# Fitting a helical minibinder to GDP-mannose pyrophosphatase

The target is a GDP-mannose pyrophosphatase from Planctomycetota: MPEELLLTTSRFKVVRDRFVTSSGVTKNREIVRHPGAVVMVPRLPDGSVCLIRNYRISVNQTLIELPAGTLDPQETPQSQAERELIEETGYRAGTMKFLHAFYLSPGILDERMHLFLATDLVAGEAAREVGEEITNLVVPWTEAIAMIFRGEIQDAKTIASLLYVDRLDSH

The starting binder has 64 residues: SNMTLEELMERQQELEDRLMSIVRQLMKDPGSEELQDQVMDVIEELSIALGHIVVAQIREAENQ

This is the structural model for those sequences.
Amino acid sequence: MPEELLLTTSRFKVVRDRFVTSSGVTKNREIVRHPGAVVMVPRLPDGSVCLIRNYRISVNQTLIELPAGTLDPQETPQSQAERELIEETGYRAGTMKFLHAFYLSPGILDERMHLFLATDLVAGEAAREVGEEITNLVVPWTEAIAMIFRGEIQDAKTIASLLYVDRLDSH
Amino acid sequence: SNMTLEELMERQQELEDRLMSIVRQLMKDPGSEELQDQVMDVIEELSIALGHIVVAQIREAENQ
């Protein structure tokens, strides 16, 4: 059955999906629709990765993350990745390579992540928005992987993206 | 934290249930910025909870 739009906000939509159970009961399921996101792995020539420290008001913590941004529906994922990387880190990528798309929690939230590898980096000025508390954290690649297992990196999109790239390096 | 994989999965389910509860409240008060912010907050908590689950799953696989 077609879904019913219940709410639109600047950051998400809520829809109702109607389905019939095997016993013949009609049920409603509310689902959060997300416009999608880009996540970038900025690799320096020595193999280091540029992470960010990002203060998240929602959990009152500074999280260590890869740079990422919510997709603008009017922009391609690659163009968004190029712009978001500059804005959050100040790095401009000479190469922005799409690697993979994946969902983190598709049963309840349809946020589709678009993973990019950013290389041939040129440093510049970040363009942080008012109120953003973001700083760069450049670490050796092996340290970034170790930070996952020490619990210093907690964010699922960052964990999945780092491990995906790490496995590609192993080939 | 030293939560078991089972405890982490229970936490994930609790967050999903909380997200749906907030969404149902928001539908009764669709202009509420506070409820919209709560949706975004739970989405961030879900990402953290899922991250812990992934690490726990990898550790269990390495122990087999």

Two binder helices cover the site. The first lies against target L6, L7, V14 and I108. The second runs from the target loop carrying R11 and F12, past target R56 and S58, to target A156 and F149. Below, residues belong to the binder unless marked as the target's.

All structures and binding changes here are computed predictions, not measurements. Each step makes replacements in the parent sequence, the best design so far.

## Along the two helices

Will M20->V/V39->W/E44->S/H52->N let the binder engage the target more strongly? No, less strongly, by prediction. W39 reaches more of the target's hydrophobic surface, but S44 loses the glutamate's salt bridge to target R56 and hydrogen bond to target S58. The shorter V20 and N52 only graze the target. These losses probably outweigh the gain, and the parent stays.

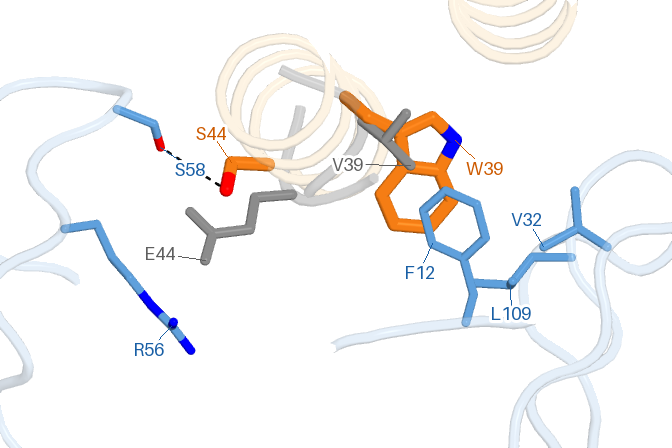
V39->W and E44->S near target F12, V32, R56 and S58, with old side chains gray, new ones orange and target residues blue. Dashes in these pictures mark polar contacts in a single prediction; the text counts only contacts that most of the models share.

Is the L26->Y/E33->H/E44->N/S47->R variant worse at binding than the parent sequence? Yes, it is predicted to be far worse. Its placement is too uncertain to read contacts from. In the parent, little S47 hydrogen-bonds to the backbone of target A156, so arginine may crowd that spot, while neutral N44 cannot form a salt bridge with target R56.

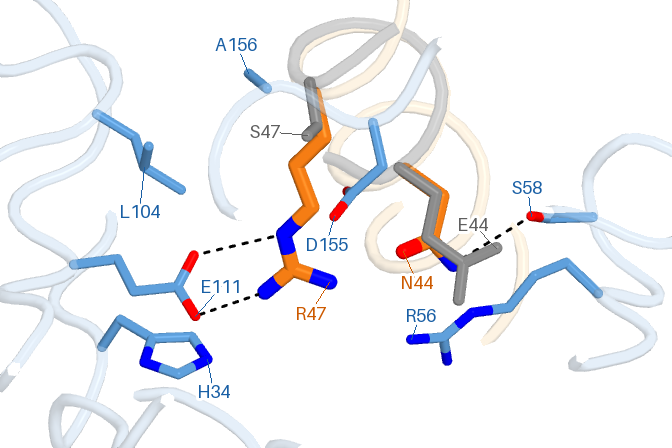
S47->R and E44->N, with target R56, S58, D155 and A156.

True or false: M20->L/D41->A/L50->H/H52->D strengthens binding? False; predicted binding gets much weaker. L50 rests against target L104 and A156, whereas H50 hydrogen-bonds to target S105 and the backbone of target L104. Those bonds may not repay the cost of putting a polar ring in a greasy spot. D52 also loses the histidine's hydrogen bond to target Q154.

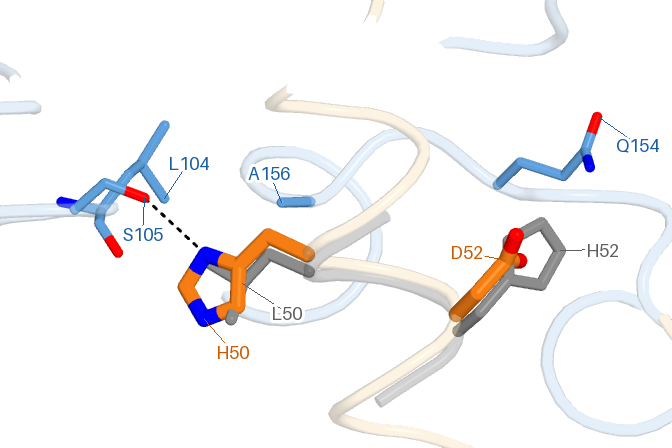
L50->H and H52->D beside target L104, S105, Q154 and A156.

Does binding rise after M27->L/Q36->E/E45->M/R59->K? Yes, it is predicted to rise, and this becomes the parent sequence. L27 touches target L6, L7 and V14, where methionine reaches only the first. E36 keeps its packing and adds a salt bridge to target R11. K59 retains the hydrogen bond to target F149's backbone, and M45 stays peripheral. Both fuller packing and the new charge pair could contribute.

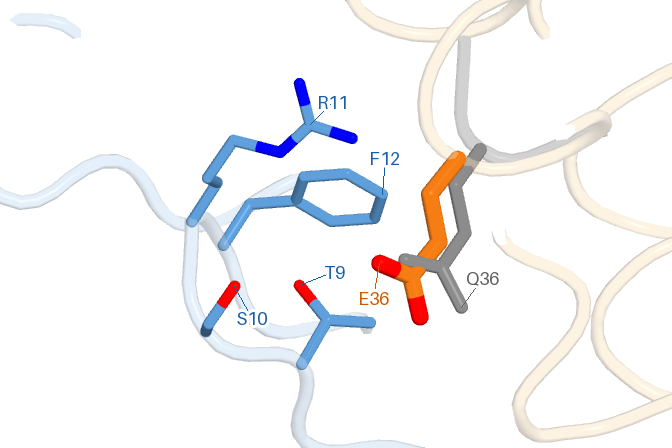
Q36->E beside target T9, S10, R11 and F12.

Tighter or looser binding after L27->Y/V39->Y/S47->K/K59->Y? Looser, in the prediction. K47 gains a salt bridge to target E111, and Y39 a hydrogen bond to target H34. However, Y27 lets go of target L7 and V14, Y59 loses the backbone bond to target F149, and E44 no longer bonds to target S58. The new contacts seem to come at the expense of established ones.

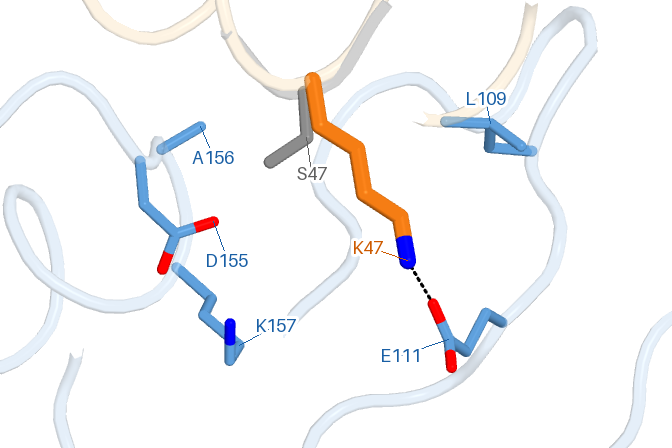
S47->K among target L109, E111, D155 and A156.

## Around the target's charged side chains

Will M20->R make the binder hold on more strongly? No, it is expected to bind about as strongly, so M20 stays. On the first helix, arginine trades methionine's contact with target E30 for one with target I108, and sits near the similarly positive target R29. Gains and costs may roughly cancel.

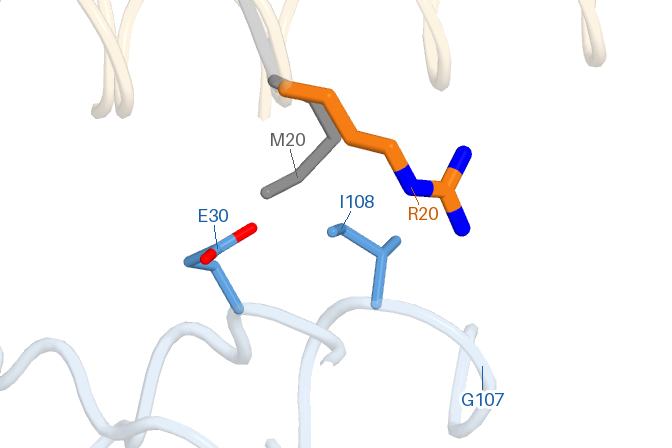
M20->R with target E30, G107 and I108.

Is R24->H/I43->K worse at binding than the parent sequence? No, it is modelled as better, and both replacements carry forward. H24 hydrogen-bonds to target E30, which arginine only brushes. K43 keeps isoleucine's contact with target L109, reaches target H34 and forms a salt bridge with target E111. Lysine plausibly suits this spot because its carbon chain can pack while its tip pairs with an acid, though either replacement could drive the gain.

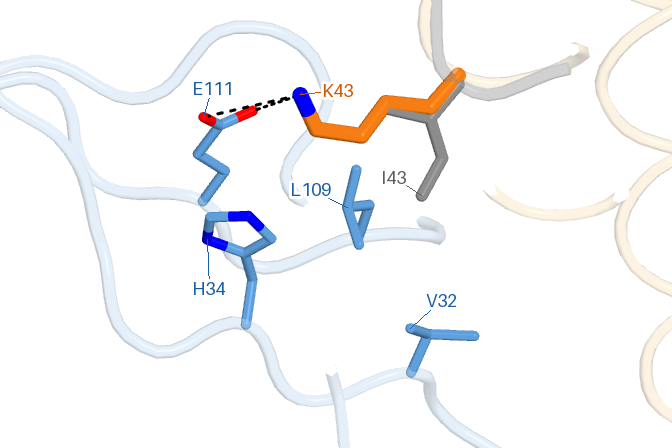
I43->K among target V32, H34, L109 and E111.

True or false: E44->R/V55->K improves binding? False; computed binding becomes far weaker. R44 puts a positive charge beside target R56, turning a salt bridge into a likely repulsion, and drops the hydrogen bond to target S58. K55, like valine, makes little contact, but nearby K59 loses its bond to target F149.

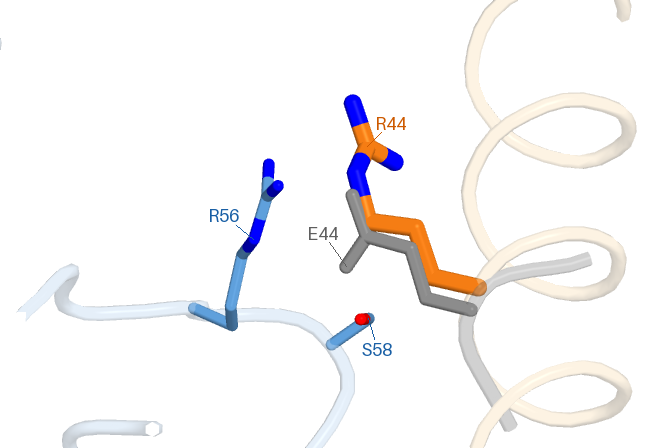
E44->R next to target R56 and S58.

## Against the target's helices

Does binding increase with V55->M? No, predicted binding falls. Methionine settles against target I148, F149 and I159, which valine hardly reaches. Yet I58 and K59 both lose their hold on target F149. The larger side chain may nudge the end of the helix away, so extra local packing need not help the whole interface.

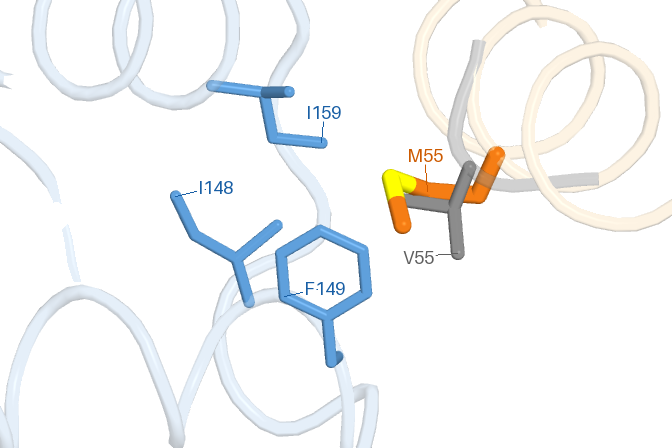
V55->M beside target I148, F149 and I159.

Tighter or looser after E36->Q/S47->A/G51->A? Much looser, by prediction. Q36 gives up the salt bridge to target R11, and A47 loses serine's hydrogen bonds to target A156. A51 presses against target Q154, D155 and A156, which glycine leaves almost untouched. Even a methyl group here might keep the two backbones apart.

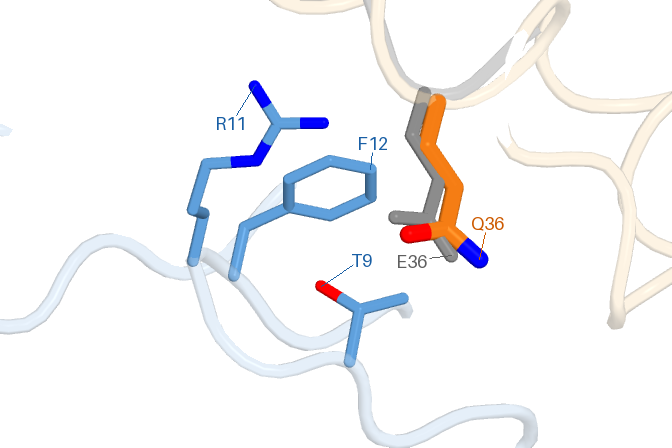
E36->Q with target T9, R11 and F12.

## Across the target's strands and loops

Will E16->I/L26->W/P30->I/I48->M engage the target more strongly? No, the prediction is far weaker binding, with no reliable docked arrangement. In the parent, L26 fits against target L7 and F12, and I48 against target V59 and L63. Tryptophan may overfill the first patch, and removing proline may alter the binder's loop, but there are no dependable contacts to confirm either idea.

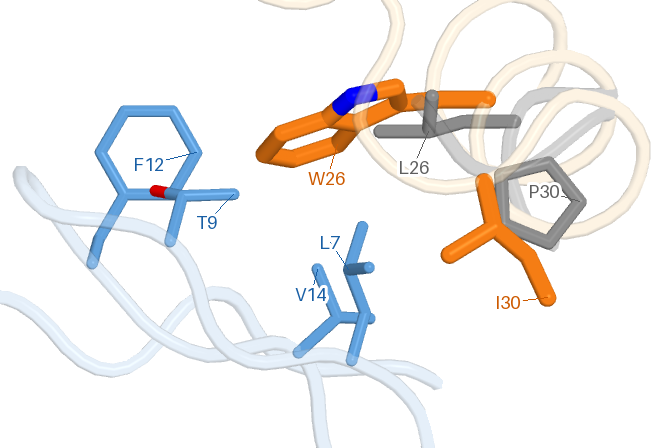
L26->W and P30->I with target L7, T9, F12 and V14.

Is L26->F/D37->E/E44->D/I48->Q a poorer binder than the parent sequence? Yes, far poorer, as modelled. F26 retains leucine's contacts, and E37 still pairs with target R11. The shorter D44 keeps the salt bridge to target R56 but loses target S58, while polar Q48 leaves target V59 and L63 for target Q154. Preserving the charge pairs appears not to be enough.

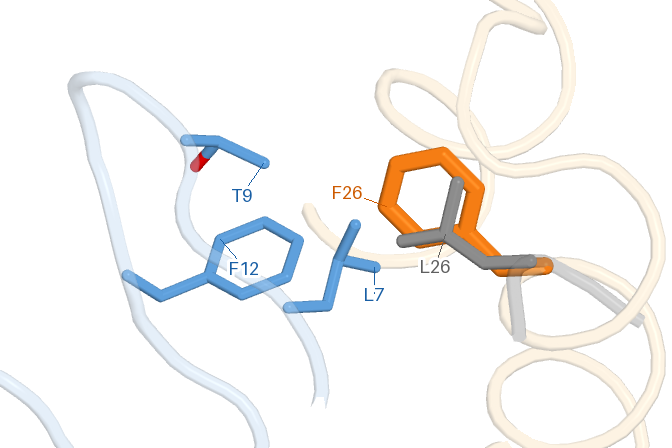
L26->F beside target L7, T9 and F12.

True or false: E16->A strengthens binding? False; predicted binding is essentially unchanged, and the parent is kept. Alanine gives up most of glutamate's contact with target I108, suggesting that this first-helix contact contributes little.

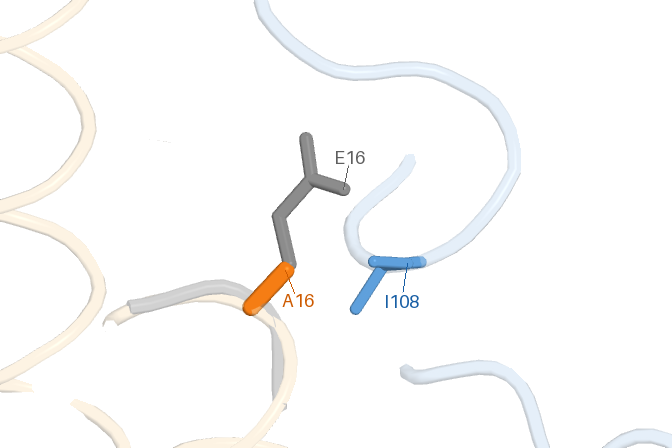
E16->A next to target I108.

Does binding rise after L26->F/V39->R/K43->R/I48->S? No, it is predicted to fall sharply. The binder cannot be placed with confidence, so the explanation is tentative. R39 brings a charge to where valine meets target F12, and S48 removes the hydrophobic side chain that covers target V59 and L63.

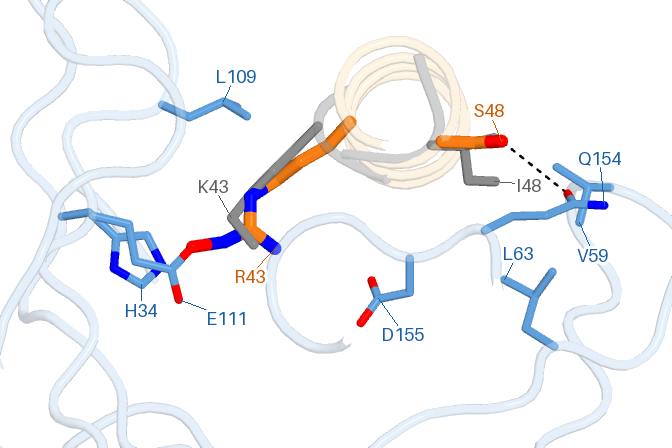
K43->R and I48->S with target H34, V59, L63, L109 and E111.

Tighter or looser binding with E36->Q/K43->R? Neither, really, in the prediction, so the parent stands. R43 reproduces lysine's packing and its salt bridge to target E111, while Q36 loses the bridge to target R11. Both appear in earlier steps that fare badly, and their tolerance here points suspicion at their companions in those steps.

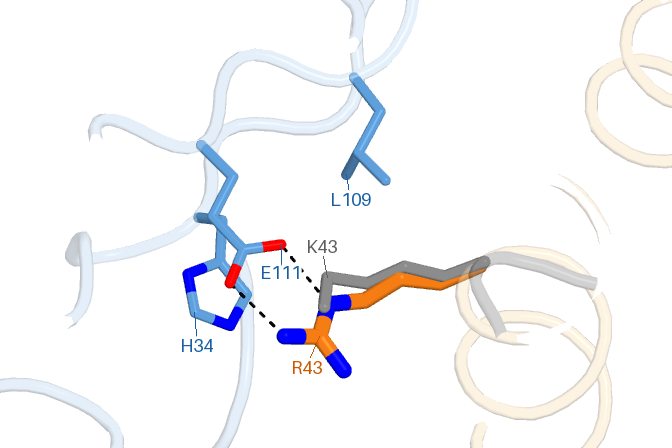
K43->R beside target H34, L109 and E111.

Will E36->D/G51->N/K59->V give a stronger grip on the target? No, the modelled grip is far weaker. D36 still pairs with target R11, but V59 loses target F149. N51 makes new hydrogen bonds to target D155 and A156, while S47 loses its own to the latter. As with alanine, a side chain at position 51 seems to displace its neighbor one turn away.

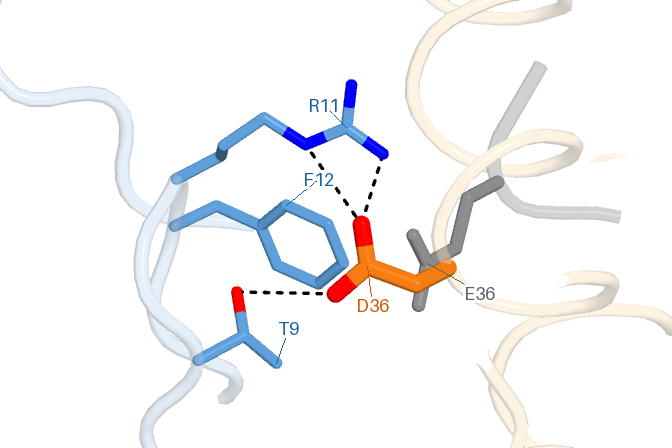
E36->D with target T9, R11 and F12.

## Hydrophobic surfaces and the backbone contact

Is the L19->F variant worse at binding than the parent sequence? No, it is predicted to be better and becomes the new parent. Phenylalanine keeps leucine's contact with target I108 and extends to target V32. V23 also gains contact with target V32, and L27 with target L7. This lone replacement earns the credit, probably because its ring fills spare hydrophobic space.

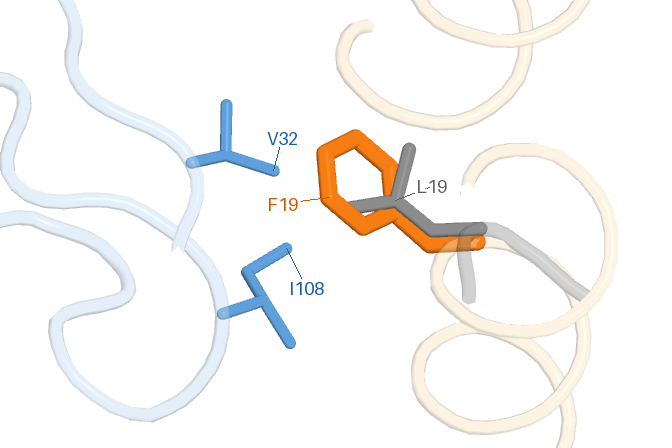
L19->F beside target V32 and I108.

True or false: E16->K/S47->G/V54->I strengthens binding? True, computed binding improves, and all three join the parent sequence. K16 touches target I108 as glutamate does, and I54 remains at the fringe near target I159. G47 sheds serine's side-chain hydrogen bonds but keeps the backbone-to-backbone bond with target A156. Glycine may allow a closer fit, though the contacts do not explain the gain.

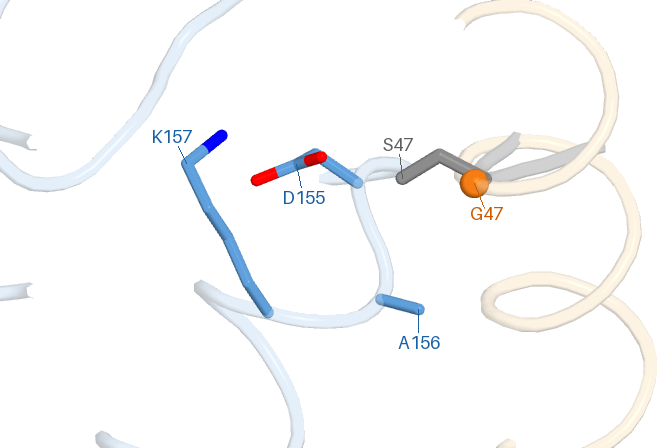
S47->G next to target D155, A156 and K157.

Does binding go up after L27->M/M40->Y/I58->Y/K59->W? No, it is predicted to fall, and the parent is retained. Y40 adds a hydrogen bond to target H34, and Y58 still rests on target F149. But M27 loses target V14, W59 swaps the backbone bond to target F149 for packing, and H24 loses its bond to target E30. Added aromatic bulk apparently fails to compensate.

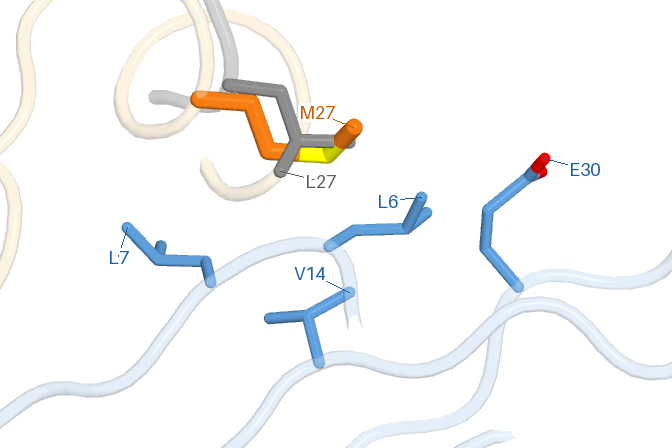
L27->M with target L6, L7, V14 and E30.

## What this target wants from a binder

The best design, predicted to bind far better than the starting one, is: SNMTLEELMERQQELKDRFMSIVHQLLKDPGSEELEDQVMDVKEMLGIALGHIIVAQIKEAENQ

It carries E16->K/L19->F/R24->H/M27->L/Q36->E/I43->K/E45->M/S47->G/V54->I/R59->K.

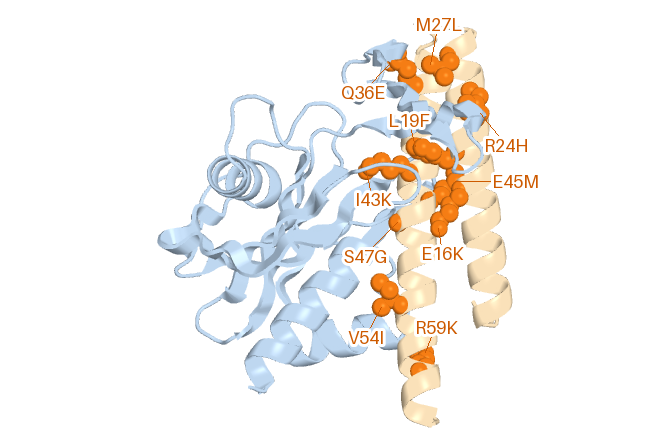
The whole final complex, with the target pale blue, the binder pale orange and side chains that differ from the start as orange spheres.

On the first helix, the predictions favor well-fitted hydrophobic side chains: F19 against target V32 and I108, and leucines at 26 and 27 around target L7. Of these, only F19 is tested alone. Position 16 is permissive.

They also favor complementary polar partners: H24 for target E30, acids at 36 and 37 for target R11, a long positive side chain at 43 for target E111, and glutamate at 44 for target R56 and S58. The charge at 36 looks dispensable. In contrast, every variant lacking E44 is predicted to bind more weakly, although each carries other replacements too.

Along the second helix, the favored pattern is glycine at 47 and 51 near target A156, with aliphatic V39, I48 and L50 covering hydrophobic patches. H52 bonds to target Q154, while I58 and K59 hold target F149. The predictions argue against enlarging 47, 51 or 55, putting aromatics at 26 or 39, making 48 or 50 polar, or giving up the backbone hydrogen bond from 59. Apart from methionine at 55, those cautions rest on combined replacements, so they describe patterns more firmly than individual causes.